An antibody Fv against a fatty acid kinase subunit A-like domain

The binder covered a surface of β-strands and adjoining loops, where aromatic and aliphatic side chains lay among polar ones. This surface belonged to a fatty acid kinase subunit A-like C-terminal domain-containing protein from a marine sediment metagenome, and the sequence may represent just one domain of it. All structures and changes in binding described here were computed, and none was measured.

Target sequence: MTRAKSAVKSIEITRAVRSTQIKGLKIKKKQAIGLLDGDLVTAGDKTTDVLNQVLAKLNLDEAEVITIYQGADTKPAEAEKVSSTIREQHPQLQVEVVNGGQPHYHYIVSVE

Starting design: VH: DVQLQESGPSLVKPSQTLSLTCSVTGDSSTIHFWSWIRKFPGNRLEYMGYVLFNGGANYNPSLKSRISITRDTSKNQYYLDLNSVTTEDTATYYCANLFNGYWGQGTLVTVSA VL: DIVLTQSPATLSVTPGNSVSLSCRASQSTFVILHWYQQKSHESPRLLIKAVSERVSGIPSRFSGSGSGTDFTLSINSVETEDFGMYFCQQEVIPKITFGGGTKLEIK

Predicted starting complex, target first:
Amino acid sequence: MTRAKSAVKSIEITRAVRSTQIKGLKIKKKQAIGLLDGDLVTAGDKTTDVLNQVLAKLNLDEAEVITIYQGADTKPAEAEKVSSTIREQHPQLQVEVVNGGQPHYHYIVSVE
Amino acid sequence: DVQLQESGPSLVKPSQTLSLTCSVTGDSSTIHFWSWIRKFPGNRLEYMGYVLFNGGANYNPSLKSRISITRDTSKNQYYLDLNSVTTEDTATYYCANLFNGYWGQGTLVTVSA
Amino acid sequence: DIVLTQSPATLSVTPGNSVSLSCRASQSTFVILHWYQQKSHESPRLLIKAVSERVSGIPSRFSGSGSGTDFTLSINSVETEDFGMYFCQQEVIPKITFGGGTKLEIK
Repeated sequence: MTRAKSAVKSIEITRAVRSTQIKGLKIKKKQAIGLLDGDLVTAGDKTTDVLNQVLAKLNLDEAEVITIYQGADTKPAEAEKVSSTIREQHPQLQVEVVNGGQPHYHYIVSVE
Repeated sequence: DVQLQESGPSLVKPSQTLSLTCSVTGDSSTIHFWSWIRKFPGNRLEYMGYVLFNGGANYNPSLKSRISITRDTSKNQYYLDLNSVTTEDTATYYCANLFNGYWGQGTLVTVSA
Repeated sequence: DIVLTQSPATLSVTPGNSVSLSCRASQSTFVILHWYQQKSHESPRLLIKAVSERVSGIPSRFSGSGSGTDFTLSINSVETEDFGMYFCQQEVIPKITFGGGTKLEIK
């Protein structure tokens, strides 16, 4: 039997480099935005709130591993608080936090 | 100071799998995102996908059914497998880190009977 | 897909003059745009990231700007080593796309 390849969801949290409007969503310069598999799905003031809103669109109870790559502009304490909250809410989920160091993307997250 | 080098066959027959290796040297300890990009005849560039240091991958949806990007962290190597190639897959293939602007020199792969 | 249209396809310039290269996005959905230079038989070289941030080591005669769906790479006082191809790239994962390029050549 051929095993099906696991679907990997990708989440990107960044800040807008200019004001714009996308699919009816007004976005101001410096506002946090969240993408799910390349699609803009939400925006807000705090990167952590935007990340949580994107995660809420997924069924994490069916996921096994979440990896959080924190960007160069993200404080380590913020990333640890995010990971702690996810672990508390989904104790069966493997949560890994990596200092990704990426510019412009506060978080890049893979869910498997 | 990071250096990337692509290696693999220069000729692949249609319907076979194209397999390439990216070898990374230098201080890459803070770099976790490794991509494959190809340049077609006529200078069109196409992003193929990336692999994370932990092995997670994200693919261009147009290639998702035929592509696999993997890694061996002990060798600091990153791999591209593209299944069921056709002559339209003839291109120069690059590995890269797009966030920091590191690119390999590229390797031309020709798909021909 | 977000299509990036670069114009002109070829730009002929006498060294010492200034030029502007255009990149237009088909939608305003992308948030990060980059500019690359590629000379014959070389790999792409990142010049400008995030619309206007010049990469370390890139000469100050290169600059980037953008508004809405329209983005510009400017080269003040073109030097002979600047001739080659220029590509724009938008960074919305998973559908990262590149423009078709502008060839900068000597007049």

Numbering runs sequentially along each chain rather than by an antibody scheme. Binder residues are marked heavy or light, and unmarked residues belong to the target. In the starting model, heavy H32, F33, L52 and N54 gathered around Y69, while heavy F99 lay against Q102, P103, Y105 and I108. The light chain covered H104 and Y105 and extended to I22, L35, D37 and G38. Each mutant was made from, and compared with, the best design so far.

1. Light I93L altered a CDR-L3 residue whose backbone hydrogen-bonded to that of G38. Predicted affinity was essentially unchanged, and the mutation was not kept. The leucine rested against E12 without the backbone bond, and light F30 gained contact with L35. These small shifts may have offset one another.

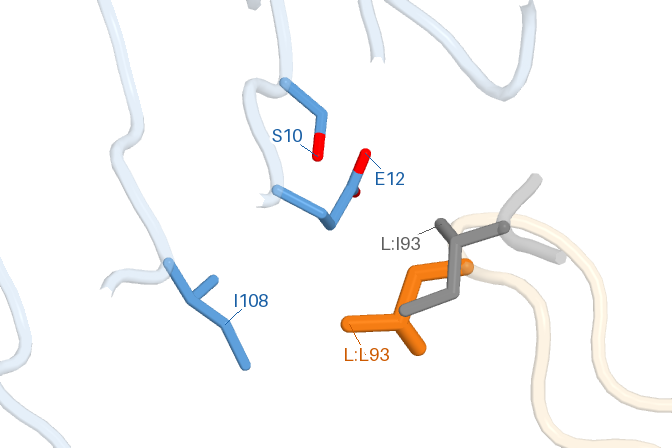
Light I93L with target S10, E12 and I108, showing the old side chain in gray, the new one in orange and target residues in blue. Dashes in these pictures mark polar contacts in a single prediction; the discussion ignores those that don't recur across predictions.

2. Light E91D shortened a CDR-L3 glutamate that lay against Y105 and hydrogen-bonded to it through the backbone. The modelled interface neither improved nor deteriorated, so glutamate stayed. The mutant could not be placed reliably, which left its contacts unknown.

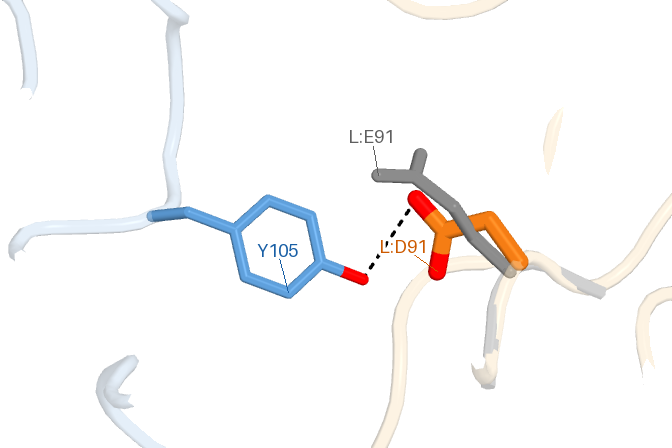
Light E91D beside target Y105.

3. Heavy N54D put a negative charge in CDR-H2, where the asparagine had hydrogen-bonded to T67 and Y69 and leaned on the tyrosine. Predicted binding stayed about level, and the starting design was retained. The pose was too uncertain to show whether aspartate preserved those bonds.

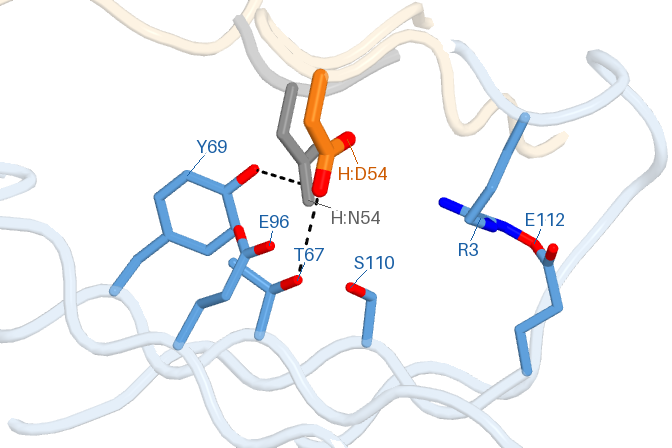
Heavy N54D with target R3, T67, Y69, E96, S110 and E112.

4. Light V51D replaced a CDR-L2 valine that only grazed V17 and R18. Predicted affinity rose, and this mutant became the best design so far. The aspartate formed a salt bridge with R18. In CDR-L1, the backbone of light T29 also bonded to R18, and light F30 met I22 and L35. Pairing the arginine with a carboxylate probably anchored this edge of the interface.

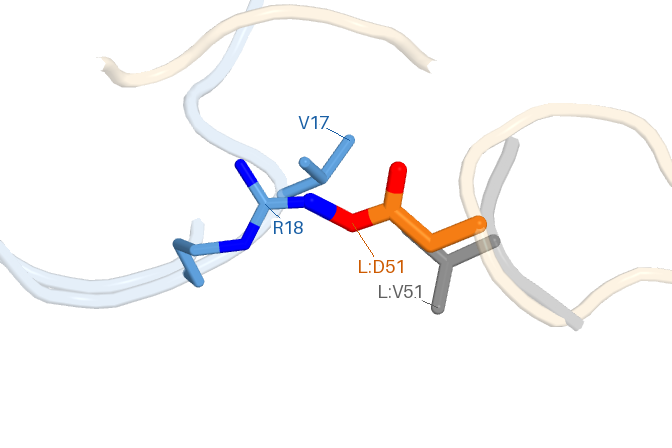
Light V51D facing target V17 and R18.

5. Light D51K reversed the charge of the residue paired with R18. Predicted affinity fell sharply, and aspartate was kept. No dependable pose emerged, but lysine could not have maintained the salt bridge and would be expected to repel the arginine.

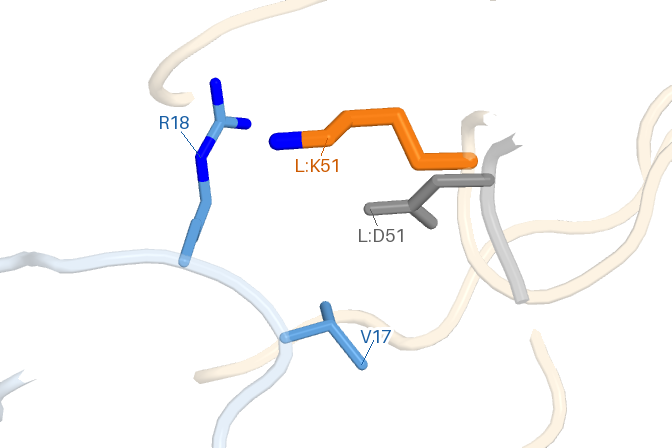
Light D51K facing target V17 and R18.

6. Light D51Y exchanged the same partner of R18 for an aromatic residue. The modelled interface deteriorated, and the mutation was dropped. Tyrosine lay along V17 and R18 and hydrogen-bonded to the V17 backbone, while the backbone of light V31 lost its bond to R18. The new contacts apparently did not make up for the ion pair.

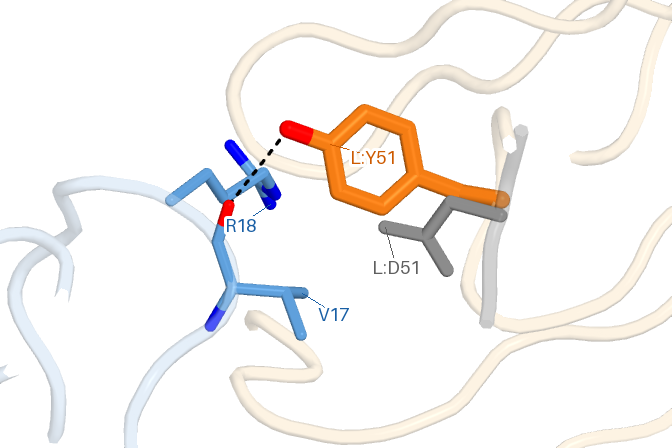
Light D51Y facing target V17 and R18.

7. Light A50Y enlarged a CDR-L2 alanine that was in only marginal contact with H104. The mutation was predicted to improve binding and was carried forward with light D51. The new ring settled against H104, plausibly filling space that alanine had left empty. Elsewhere, heavy Y50 gained a hydrogen bond to S10 and heavy N54 one to S110. Light T29 moved from R18 to I22, light F30 left I22, and light S28 lost a bond to T20, so the ring's own contact may not have been the whole explanation.

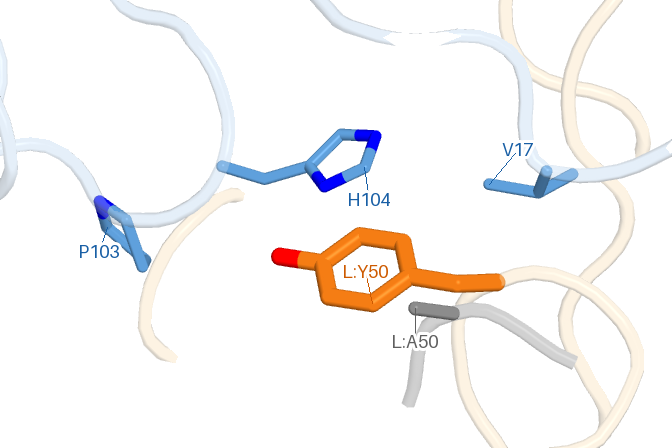
Light A50Y with target V17, P103 and H104.

8. Light D51H placed an imidazole where aspartate formed the salt bridge with R18. The modelled interface deteriorated severely, so aspartate remained. The mutant's placement was uncertain. Like lysine and tyrosine, histidine lacked the negative charge, although that alone did not explain why it fared worse than tyrosine.

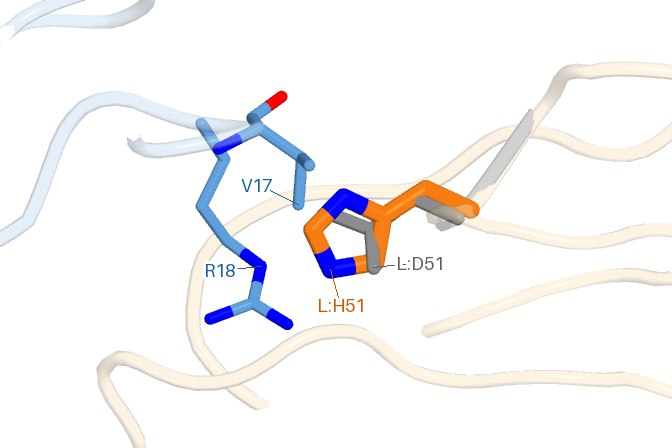
Light D51H, laid onto the earlier design's pose, with target V17 and R18.

9. Light I93N introduced an amide in place of an isoleucine that, in the current model, just brushed E12, D37 and G38. This was predicted to impair binding and was not adopted. The asparagine made the backbone bond to G38, while light T29 lost contact with I22. Since leucine had been tolerated, a nonpolar side chain may have suited this position, but the contacts offered no clear reason.

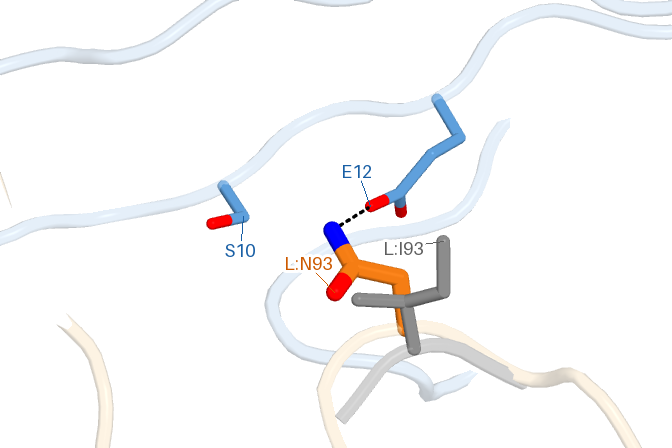
Light I93N near target S10 and E12.

10. Heavy N54K substituted a long, basic side chain for the asparagine, which by then hydrogen-bonded to S110 and E112. The modelled interface improved, making this the best design so far. Lysine stretched across T67, Y69 and V98, formed a salt bridge with E96 and bonded to Y69 through its backbone. A hydrocarbon stem with a positive tip probably matched this patch in a way that the shorter asparagine and aspartate could not.

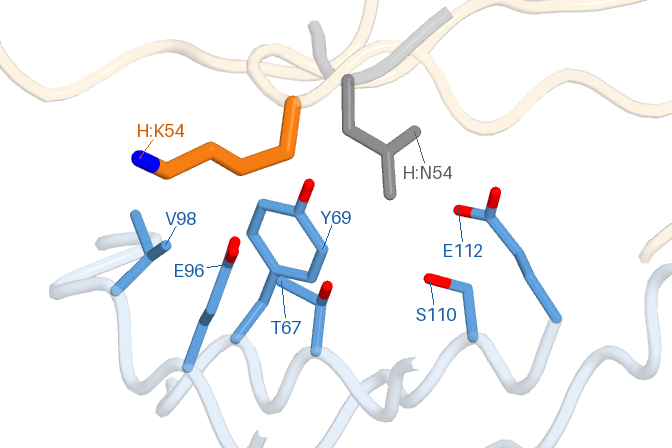
Heavy N54K with target T67, Y69, E96, V98, S110 and E112.

11. Light I32L moved the branch point of a CDR-L1 side chain seated against V17 and Y105. Predicted affinity fell, and isoleucine was retained. Leucine kept both neighbours and added H104, and light F30 reached L40. The contacts therefore did not account for the loss, which may have reflected a poorer fit in shape.

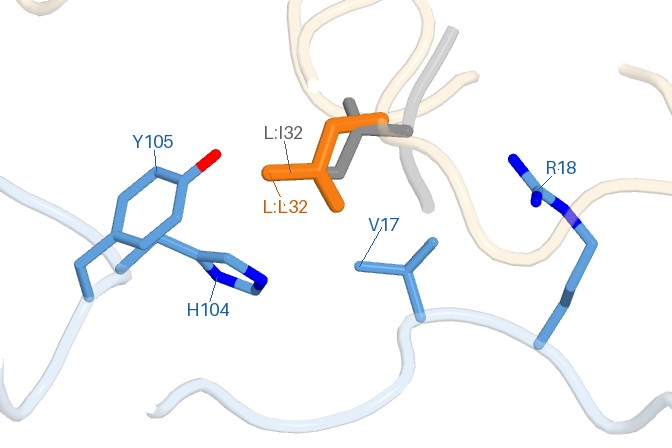
Light I32L among target V17, R18, H104 and Y105.

12. Light P94M replaced the CDR-L3 proline that rested on D37. The mutation was predicted to impair binding greatly and was discarded. Methionine touched S10, D37 and G38, but the backbone bond between light I93 and G38 disappeared. Proline restricts backbone rotation and may have held the loop in a favorable shape.

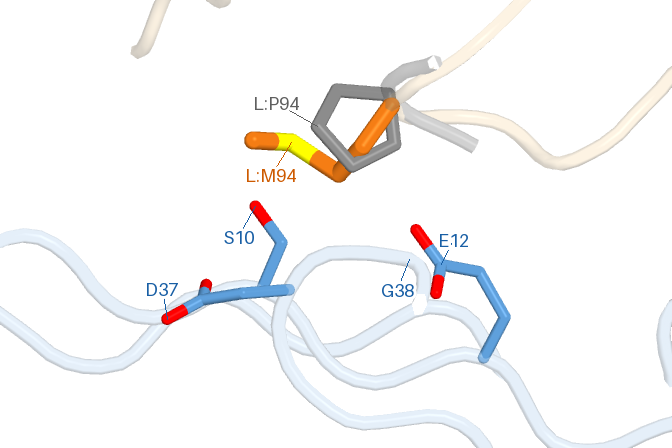
Light P94M with target S10, E12, D37 and G38.

13. Heavy F33I removed a CDR-H1 ring that contacted Y69, Q102 and I108. Predicted affinity held roughly steady, and phenylalanine stayed in place. Isoleucine made only glancing contact with I108, light I93 lost its bond to G38, and light P94 left D37. Why these losses cost so little was unclear, and they cautioned against treating the G38 bond as essential.

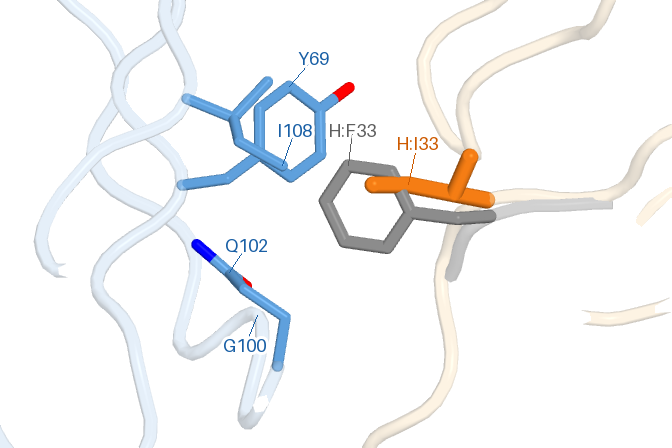
Heavy F33I with target Y69, G100, Q102 and I108.

14. Light I32R brought a long, charged side chain to the position that touched V17 and Y105. The modelled interface deteriorated, and the mutant was set aside. Arginine hydrogen-bonded to T14 and the R15 backbone and lay against V17 and H104, but no longer against Y105. Light S28 and T29 gained bonds to T20 and R18, respectively. As with leucine, added contacts apparently could not substitute for the fit of isoleucine.

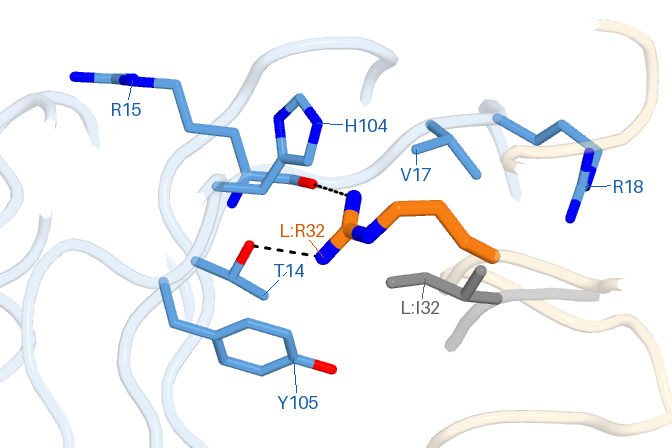
Light I32R with target T14, R15, V17, R18, H104 and Y105.

15. Heavy L52G removed a CDR-H2 side chain that leaned on Y69. Predicted affinity fell, so leucine was kept. Glycine scarcely reached the tyrosine, and heavy F53 took over contact with Y69 and V98 from heavy K54. The more flexible loop had probably rearranged at the lysine's expense.

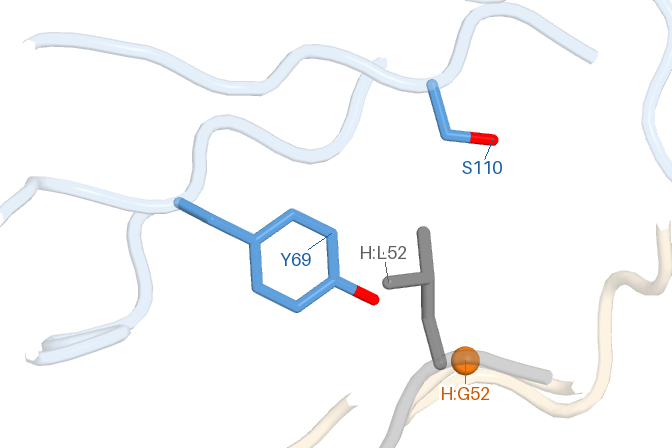
Heavy L52G near target Y69 and S110.

16. Heavy L52I exchanged the same leucine, in contact with Y69, for its β-branched isomer. A large fall in predicted affinity followed, and the mutation was rejected. Isoleucine still touched Y69, but heavy K54 lost both its packing and its backbone bond to that residue. Together with the glycine mutant, this suggested that leucine helped to position the lysine.

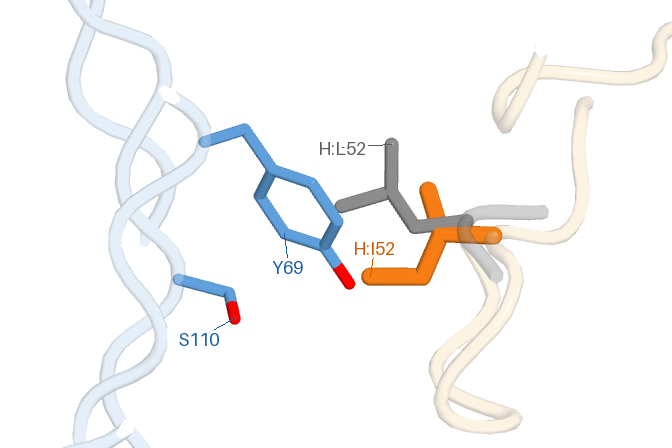
Heavy L52I near target Y69 and S110.

The best design overall was mutant 10, which combined light V51D + light A50Y + heavy N54K. Its interface was modelled with confidence, and its predicted binding was much improved over that of the starting design.

Final design: VH: DVQLQESGPSLVKPSQTLSLTCSVTGDSSTIHFWSWIRKFPGNRLEYMGYVLFKGGANYNPSLKSRISITRDTSKNQYYLDLNSVTTEDTATYYCANLFNGYWGQGTLVTVSA VL: DIVLTQSPATLSVTPGNSVSLSCRASQSTFVILHWYQQKSHESPRLLIKYDSERVSGIPSRFSGSGSGTDFTLSINSVETEDFGMYFCQQEVIPKITFGGGTKLEIK

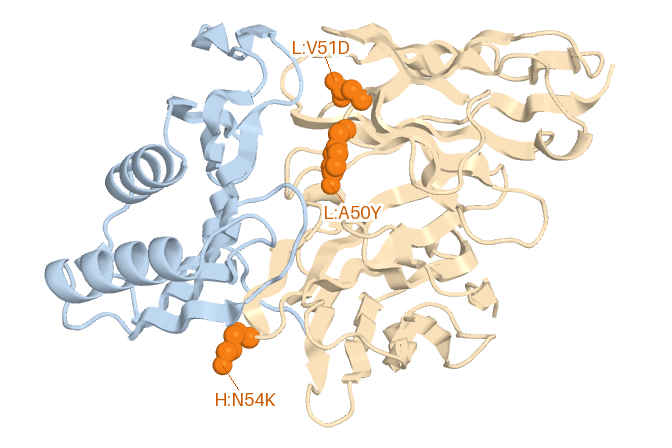
The whole final complex, with the target in pale blue, the binder in pale orange and side chains that differ from the start as orange spheres.

The predictions favored complementary charges at separate parts of this surface: aspartate at light 51 for R18, and lysine at heavy 54 for E96, with its stem lying over T67, Y69 and V98. They also favored tyrosine over alanine at light 50, against V17 and H104. Heavy H32 near Y69, heavy F99 and light E91 at Y105, and a salt bridge from light K95 to D39 contributed further contacts, although their importance was not established.

Elsewhere the models preferred particular shapes: leucine at heavy 52 beside Y69, isoleucine at light 32 against V17 and Y105, and proline at light 94 next to D37. Light 93 accepted either isoleucine or leucine, and heavy 33 tolerated the loss of its ring. On these predictions, a binder should avoid giving up the negative charge facing R18, placing asparagine at light 93, or replacing the shape-sensitive residues, where even an isomer or a side chain with additional contacts lowered predicted affinity.